The target is a response regulator transcription factor from Campylobacter fetus, or possibly one domain of it: MRLGKLKGFDILVVEDCYMARTALKLGLKQYCRCYYEASNGSKGIEIFKNHKIDIIITGIHMPLLNGLEMIEDIKKVKPQQSFIVITSYDTL

The starting binder is a nanobody, numbered sequentially along its chain: DVQLVESGGGLVQAGGSLRLSCAASGFTLDVLVMYWGRQAPGKGREWVSGIIVVTGYAAYASSVKGRFTISRDNAKNTLYLQMNNLKPEDTALYYCVKPDDDLPIIVLNAIYDGYWGQGTQVTVSS

Predicted structure:
Amino acid sequence: MRLGKLKGFDILVVEDCYMARTALKLGLKQYCRCYYEASNGSKGIEIFKNHKIDIIITGIHMPLLNGLEMIEDIKKVKPQQSFIVITSYDTL
Amino acid sequence: DVQLVESGGGLVQAGGSLRLSCAASGFTLDVLVMYWGRQAPGKGREWVSGIIVVTGYAAYASSVKGRFTISRDNAKNTLYLQMNNLKPEDTALYYCVKPDDDLPIIVLNAIYDGYWGQGTQVTVSS
């Protein structure tokens, strides 16, 4: 993905943890043309459908629709959508 | 043509600091994510830190959080790792990593595939 020279880019952040969502906003918003956030995958999909989104940044474990389910649903509509995943798992 | 050349490693006493550099060529540092990884003697490769390049937002392995800082300078096409309060268990060959461009999903806090540099050795004596 390339940074736009004149227009910038639109980011959607989907993260249920308030602290994580706030940290991402502080680090990202000033670099975006438009910044969107959602606290769950269902709201994330709604925003994706109503706006042009260049990058989706998402956690995995969220109530209702989790991040992997959201990614699969969005890829059915736009297979080339860019995602960055932030996992909370240190596991195995 | 993708090349990553790490430098800045060396021998340092516990509690000391080092700053690693990764000079990138064959691509511009405008990718989604870049990483630092490391490999201790006799062990597998381990994710250390990742950065969302466009914003500078970073994540760290729990073992290094609070001590290491990833950053980049787009004008110099260079990734950095500032390492403070070094411990003997930080002894490893340190690599910068570029994710594979063909992957539609990139994980910030793990490395699954990508281009690795040759590495720079960090040795921390007790």
């Amino acid at each position: 993905m390339r940074l736009g020279k004149l227009k910038g880019f639109d980011i959607l952040v989907v993260e249920d943890c308030y602290m994580a969502r706030t940290a991402l906003k502080l680090g990202l918003k000033q670099y975006c043309r438009c910044y969107y956030e959602a606290s769950n995958g269902s709201k994330g999909i709604e925003i994706f459908k109503n706006h042009k989104i260049d990058i989706i940044i998402t956690g995995i474990h969220m109530p209702l629709l989790n991040g992997l389910e959201m990614i699969e649903d969005i890829k059915k509509v736009k297979p080339q959508q860019s995602f960055i995943v932030i996992t909370s798992y240190d596991t195995l | 043509d993708v090349q990553l050349v790490e430098s800045g490693g060396g021998l340092v006493q516990a509690g000391g600091s080092l700053r690693l550099s990764c000079a990138a060529s064959g691509f511009t540092l405008d990718v989604l994510v870049m990483y630092w990884g490391r490999q201790a003697p006799g062990k597998g490769r381990e994710w250390v830190s990742g950065i969302i390049v466009v914003t500078g937002y970073a994540a760290y392995a729990s073992s290094v959080k609070g001590r290491f800082t990833i950053s980049r300078d787009n004008a110099k096409n260079t990734l950095y790792l500032q390492m403070n309060n070094l411990k003997p268990e930080d002894t490893a060959l340190y690599y910068c990593v570029k994710p594979d461009d063909d992957l539609p999903i990139i994980v910030l806090n793990a490395i699954y595939d990508g281009y690795w540099g040759q590495g720079t050795q960090v040795t921390v004596s007790s």

The site centres on a hydrophobic strand of the target, Phe83 to Ile86. The binder's CDR3 lies alongside it, with Ile106 and Leu108 forming backbone hydrogen bonds. CDR1 and CDR2 cover target Ile84 and reach the target's N-terminal segment, and CDR2 also meets a helix bearing target Leu24, Leu28 and Tyr31. All structures and effects on binding described here are computed predictions, presumably reasonable but never measured. Each mutant is built on and compared with the best design so far, the incumbent.

## Mutant 1: D30I/T55M/N109S

Binder Asp30 rests against target Arg2, Thr55 meets target Leu28 and Tyr31, and Asn109 hydrogen-bonds to the backbone of target Thr87. Given D30I/T55M/N109S, the binder is expected to bind about as before, so the starting design stays.

In a shifted pose, Ile30 meets target Lys5 and Met55 covers target Leu24, Gly27 and Leu28, while Ser109 loses the hydrogen bond. Gains and losses may cancel.

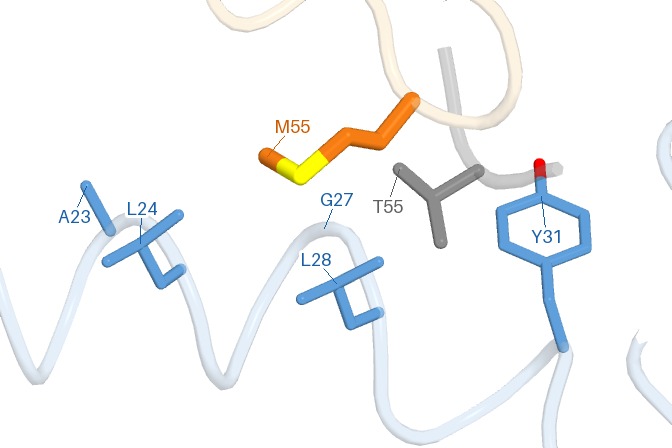
T55M beside target Leu24, Gly27, Leu28 and Tyr31, with the old side chain gray, the new one orange and target residues blue. Here and below, any dashes link polar atoms that lie close in one sampled model; the text counts only contacts that most of the models share.

## Mutant 2: L32Y/T55R/Y57F

Binder Leu32 contacts target Met1, Ile55 and Ile84, while binder Thr55 and Tyr57 face the helix, the latter at target Leu24. With L32Y/T55R/Y57F, the binder is predicted to bind far more weakly than the incumbent.

No reliable pose emerges. Placing a charged arginine against leucines is a plausible cost, but the three mutations cannot be separated.

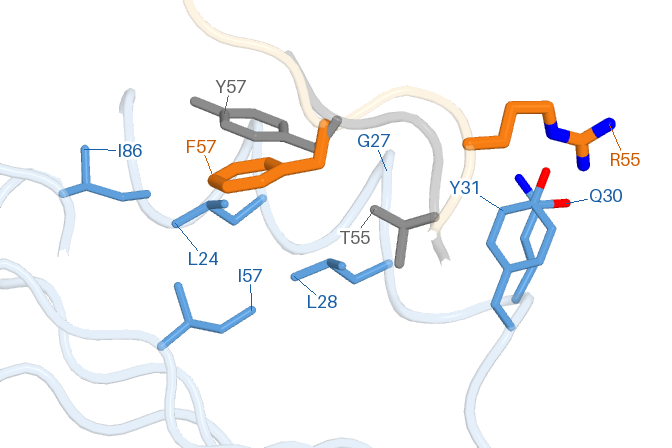
T55R and Y57F, overlaid on the earlier pose, near target Leu24, Leu28 and Tyr31.

## Mutant 3: I52F/I105W/V107I

Binder Ile52 sits on target Ile84, Ile105 lies against target Ile71 and Phe83, and Val107 grazes target Val85 and Thr87. For I52F/I105W/V107I, the prediction is greatly weakened binding relative to the incumbent.

The binder cannot be placed with confidence. Two bulky aromatic rings may overfill spaces that accommodate isoleucine.

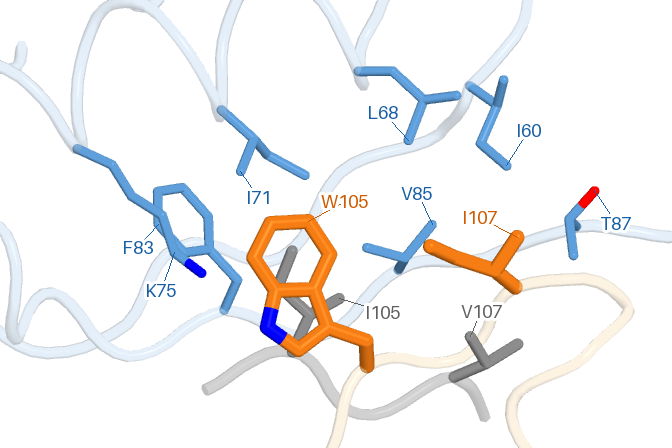
I105W and V107I with target Ile71, Phe83, Val85 and Thr87.

## Mutant 4: I105V/I106T/L108F

These mutations alter binder Ile105 and both strand-pairing residues: Ile106 bonds to target Phe83 and Val85, and Leu108 bonds to target Val85 while covering Ile86. In comparison to the incumbent, the binder carrying I105V/I106T/L108F shows a large loss of predicted affinity.

The pose is too uncertain to interpret. All three substitutes could still form backbone bonds, which suggests that side-chain fit also matters here.

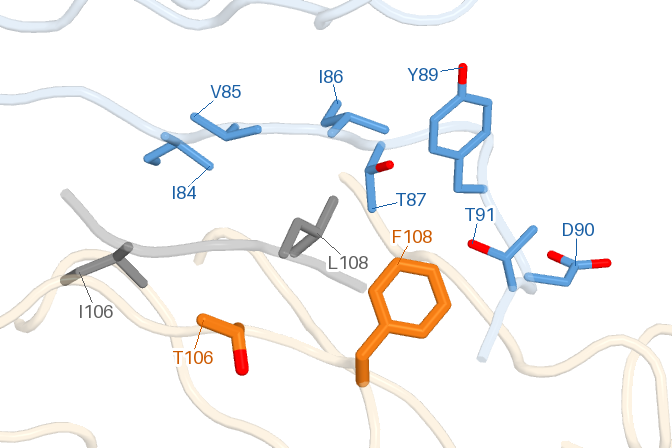
L108F and I106T, superimposed on the earlier pose, along target Ile84 to Thr87.

## Mutant 5: D30I/V107F/N109S

Binder Asp30 and Asn109 contact target Arg2 and Thr87 respectively, and Val107 only just reaches target Val85. Given D30I/V107F/N109S, the binder is predicted to bind better, and this mutant becomes the incumbent.

The pose shifts and Phe107 settles against target Val85, whereas Ile30 has no stable partner and Ser109 merely brushes target Thr87. The larger hydrophobic side chain at 107 is the likeliest contributor, since the other two mutations also appeared in the neutral first mutant, though V107F is not tested alone.

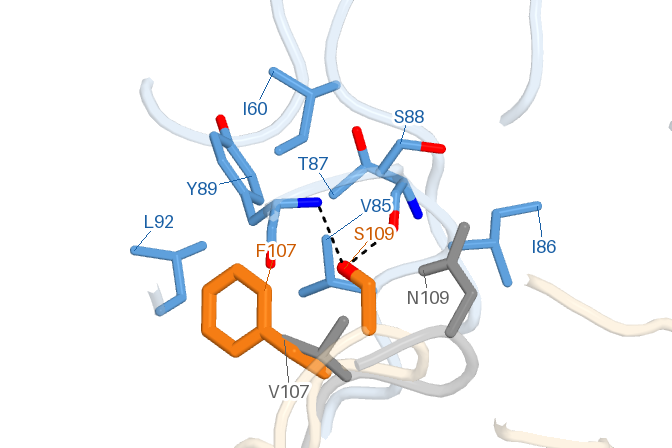
N109S and V107F near target Val85, Ile86 and Thr87.

## Mutant 6: I52L/D102S/L103D

Binder Ile52 contacts target Ile84, while Asp102 and Leu103 in CDR3 make no lasting contact. With I52L/D102S/L103D, the binder is expected to bind more strongly than the incumbent, and all three mutations are carried forward.

Leu52 lightly touches target Leu24, Ile57 and Ile84, and the other two positions remain without steady partners. These contacts do not explain the gain.

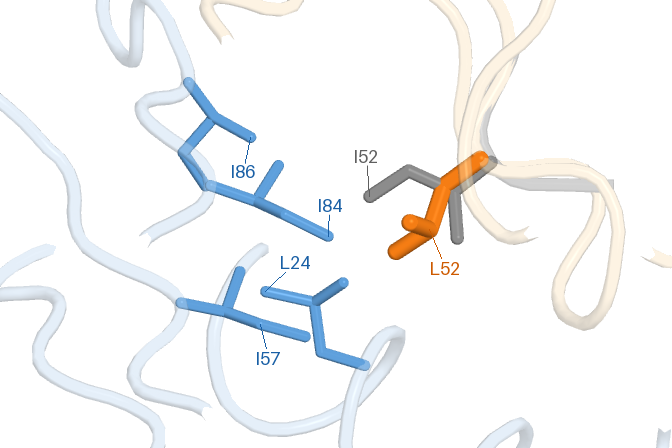
I52L among target Leu24, Ile57, Ile84 and Ile86.

## Mutant 7: T28M/L32I/P104E

Binder Thr28 skims target Arg2, Leu32 lies on target Met1 and Ile84, and Pro104 now makes a backbone hydrogen bond with target Phe83. For T28M/L32I/P104E, computed binding is weakened, and the incumbent stands.

Glu104 keeps the backbone bond, contacts target Gln80 and forms a salt bridge with target Lys75. Ile32 exchanges target Met1 for Leu3, and Met28 finds no partner. The salt bridge may fail to repay the loss of proline's rigidity, or the CDR1 changes may be costly.

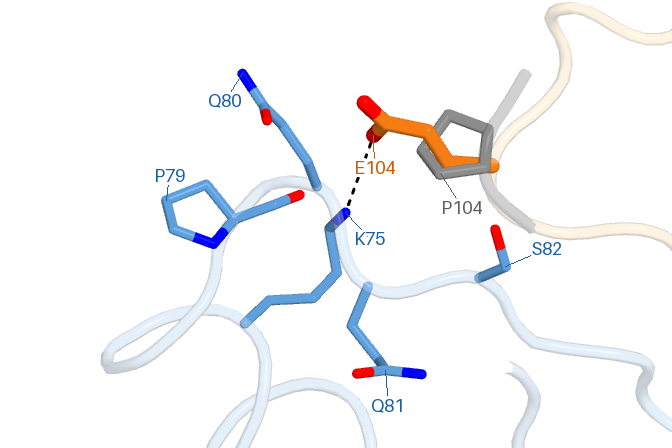
P104E beside target Lys75 and Gln80.

## Mutant 8: T55M

Binder Thr55 now contacts Gly27 and Leu28 on the target helix. In comparison to the incumbent, the binder carrying T55M alone shows a gain in predicted affinity and takes its place.

Met55 keeps both contacts and adds target Leu24. Its long, flexible, nonpolar side chain probably fills the hollow that glycine leaves between the leucines. The same mutation brought no net gain in the first mutant, so its benefit seems to depend on the accompanying residues.

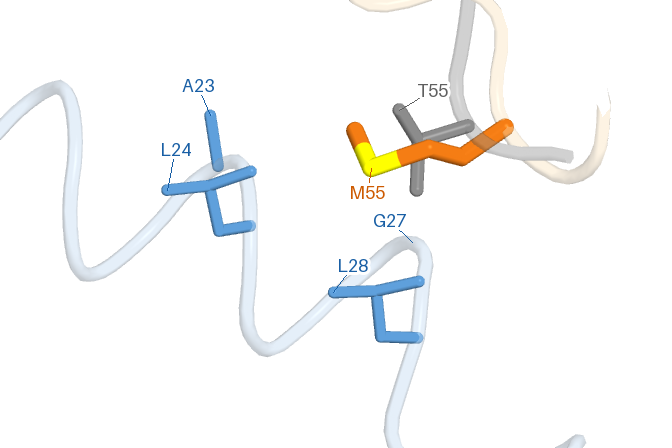
T55M against target Ala23, Leu24, Gly27 and Leu28.

## Mutant 9: V33I/Y57H/I106A

Binder Val33 touches target Ile84, Tyr57 spans target Leu24 and Ile86, and Ile106 pairs with the target strand. Given V33I/Y57H/I106A, the binder is expected to bind far worse.

No dependable complex is modelled. Histidine offers less hydrophobic surface than tyrosine, and alanine favors strands less than isoleucine, but no single cause can be assigned.

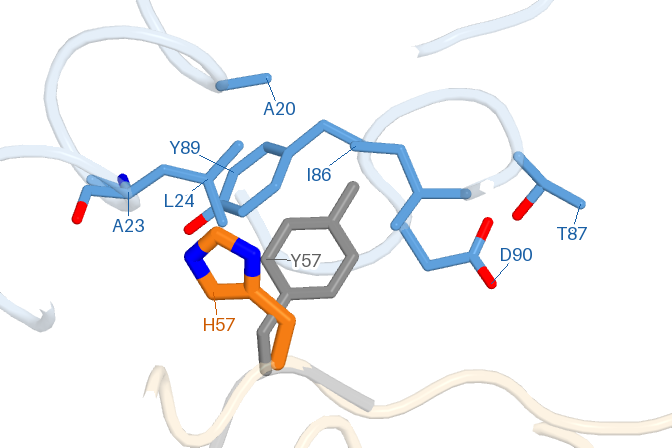
Y57H, placed on the earlier pose, near target Leu24 and Ile86.

## Mutant 10: Y57W/P104L/I105F

Binder Tyr57 links the target's helix and strand, Pro104 bonds to target Phe83, and Ile105 rests on target Lys75 and Phe83. With Y57W/P104L/I105F, the binder is predicted to bind much more weakly than the incumbent.

Its placement is again uncertain. Enlarging three interface residues together may crowd the site.

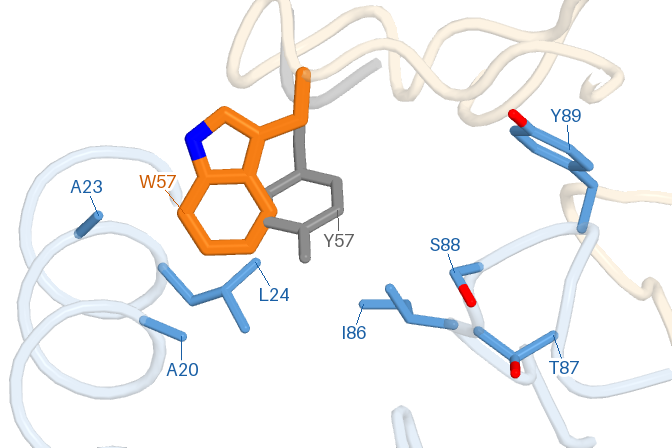
Y57W with target Ala23, Leu24 and Ile86.

## Mutant 11: Y57D

Only binder Tyr57, lying between target Leu24 and Ile86, changes here. For Y57D, modelled binding is greatly weakened relative to the incumbent.

Asp57 makes no persistent contact with the target. A short, charged side chain presumably can neither reach nor complement the hydrophobic surface that the ring covered.

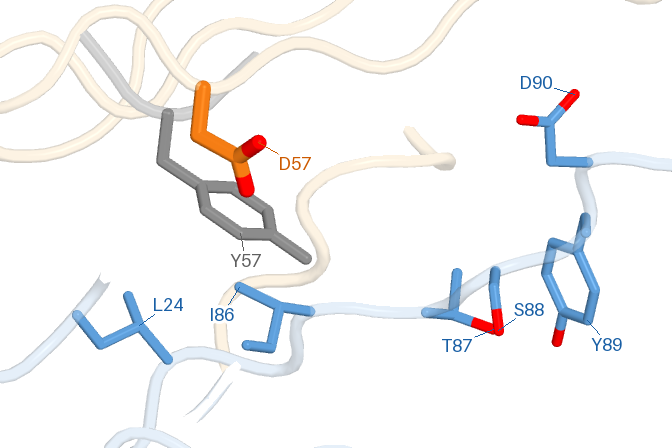
Y57D near target Leu24 and Ile86.

## Mutant 12: A59Y/P104Y/L108I

Binder Ala59 has no regular partner, Pro104 bonds to target Phe83, and Leu108 engages target Val85 and Ile86. In comparison to the incumbent, the binder carrying A59Y/P104Y/L108I shows a large loss of computed affinity.

Both backbone bonds survive, Tyr104 adds a hydrogen bond to target Gln80, and Tyr59 grazes target Ile86 and Asp90. The pose moves, however, and binder Tyr57 trades target Ile86 for Ala23. That displacement or the missing proline could underlie the loss.

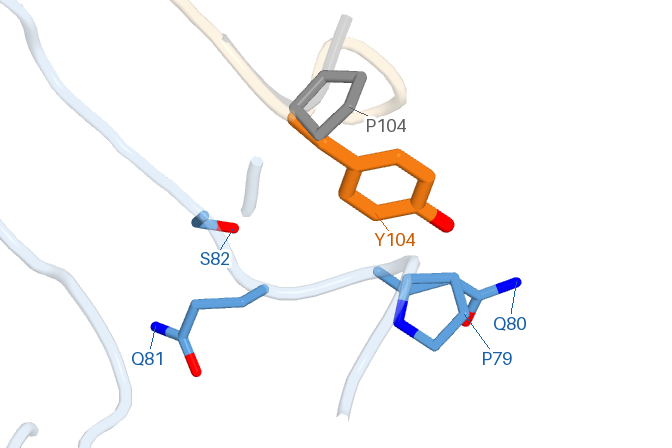
P104Y beside target Pro79 to Ser82.

## Mutant 13: P104V

This mutation isolates binder Pro104, whose contact is its backbone bond with target Phe83. Given P104V, the binder is predicted to bind far worse.

Val104 retains the bond and adds contact with target Gln80, so the contacts do not account for the result. Proline may hold CDR3 in a shape ready for strand pairing, which would fit the predicted losses of the other mutants lacking it.

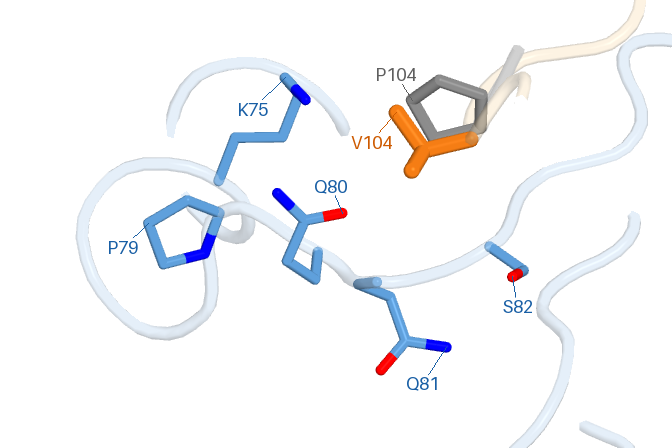
P104V near target Lys75, Gln80 and Ser82.

## Mutant 14: Y57F/F107L/S109D

Binder Tyr57 covers target Leu24 and Ile86, Phe107 covers target Val85, and Ser109 scarcely reaches target Thr87. With Y57F/F107L/S109D, the binder is expected to bind far more weakly than the incumbent.

Leu107 still meets target Val85, and Asp109 hydrogen-bonds to target Thr87 and Ser88. In the altered pose, Phe57 leaves target Ile86 and takes up Gly27, Leu28 and Leu92, while binder Met55 loses target Leu24 and Gly27. The new polar bonds apparently do not offset the rearranged packing, although the missing tyrosine hydroxyl cannot be singled out.

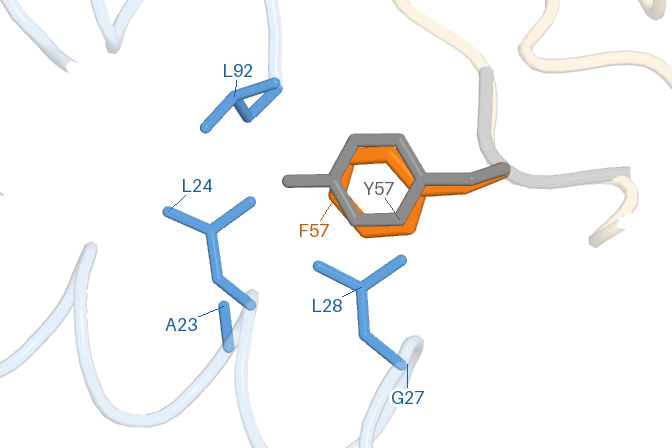
Y57F, with the old binder laid onto the new pose, near target Leu24, Gly27, Leu28 and Leu92.

## Mutant 15: D101T

Binder Asp101, in CDR3, has no sustained contact with the target. For D101T, predicted binding is essentially unchanged, and the incumbent is kept.

Thr101 is likewise unengaged, which probably explains the tolerance. New contacts elsewhere, with target Leu3 and Gly4, bring no evident benefit.

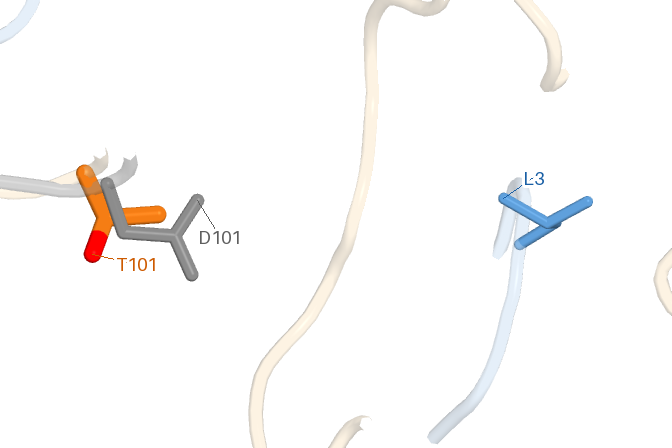
D101T with target Leu3.

## Mutant 16: P104R/I106Y/S109D

Binder Pro104 and Ile106 pair with the target strand, and Ser109 lies at the edge of target Thr87. In comparison to the incumbent, the binder carrying P104R/I106Y/S109D shows a loss of predicted affinity.

The pose shifts but the pairing persists. Arg104 hydrogen-bonds to target Ser82, Tyr106 rests on target Ile84, and Asp109 bonds to target Thr87. Once more, added contacts may be outweighed by the loss of proline.

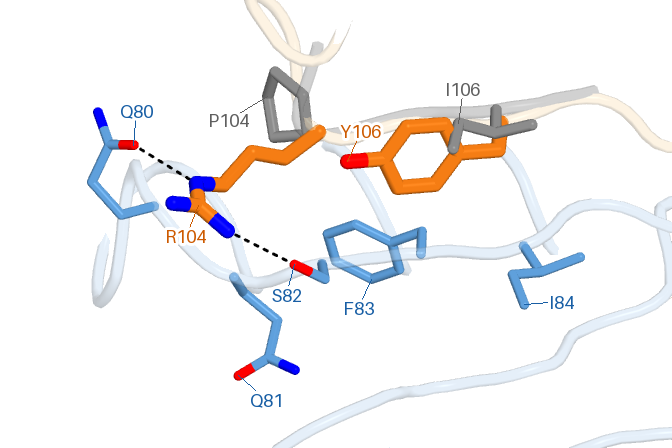
P104R and I106Y along target Gln80 to Ile84.

## The resulting design

The best design overall is mutant 8, which carries D30I/I52L/T55M/D102S/L103D/V107F/N109S and is predicted to bind far better than the starting nanobody: DVQLVESGGGLVQAGGSLRLSCAASGFTLIVLVMYWGRQAPGKGREWVSGILVVMGYAAYASSVKGRFTISRDNAKNTLYLQMNNLKPEDTALYYCVKPDDSDPIIFLSAIYDGYWGQGTQVTVSS

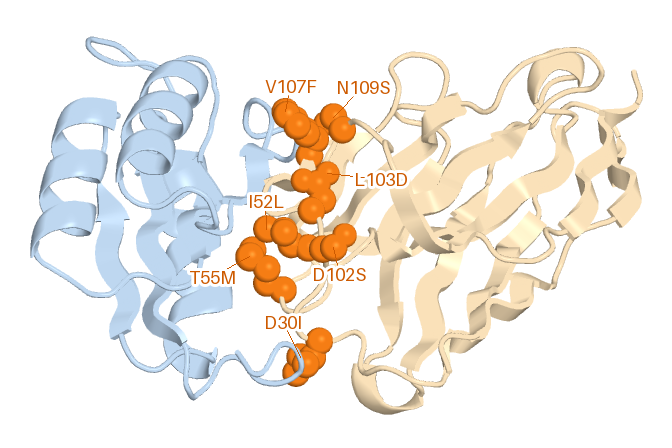
The whole final complex, with the target pale blue, the binder pale orange and side chains that differ from the start as orange spheres.

The confidently modelled interface rests on strand pairing surrounded by hydrophobic packing. In CDR3, the predictions favor proline at 104 and aliphatic residues at 105, 106 and 108, with the backbone bonded to target Phe83 and Val85. Position 107 probably benefits from an aromatic ring over target Val85.

In CDR2, they favor a flexible nonpolar methionine at 55 against the target helix and tyrosine at 57 across target Leu24 and Ile86. Around this core, binder Val33 and Leu52 cover target Ile84, binder Val31 and Val54 meet target Leu6, and framework Lys65 forms a salt bridge with target Asp90.

The predictions argue against replacing binder Pro104 or Tyr57, since every mutant that does so fares worse. On weaker evidence from combined mutations, they also discourage charge at 55, aromatic bulk at 105, and small or polar residues at 106. Extra hydrogen bonds or salt bridges at the rim are not expected to compensate for disturbing the core.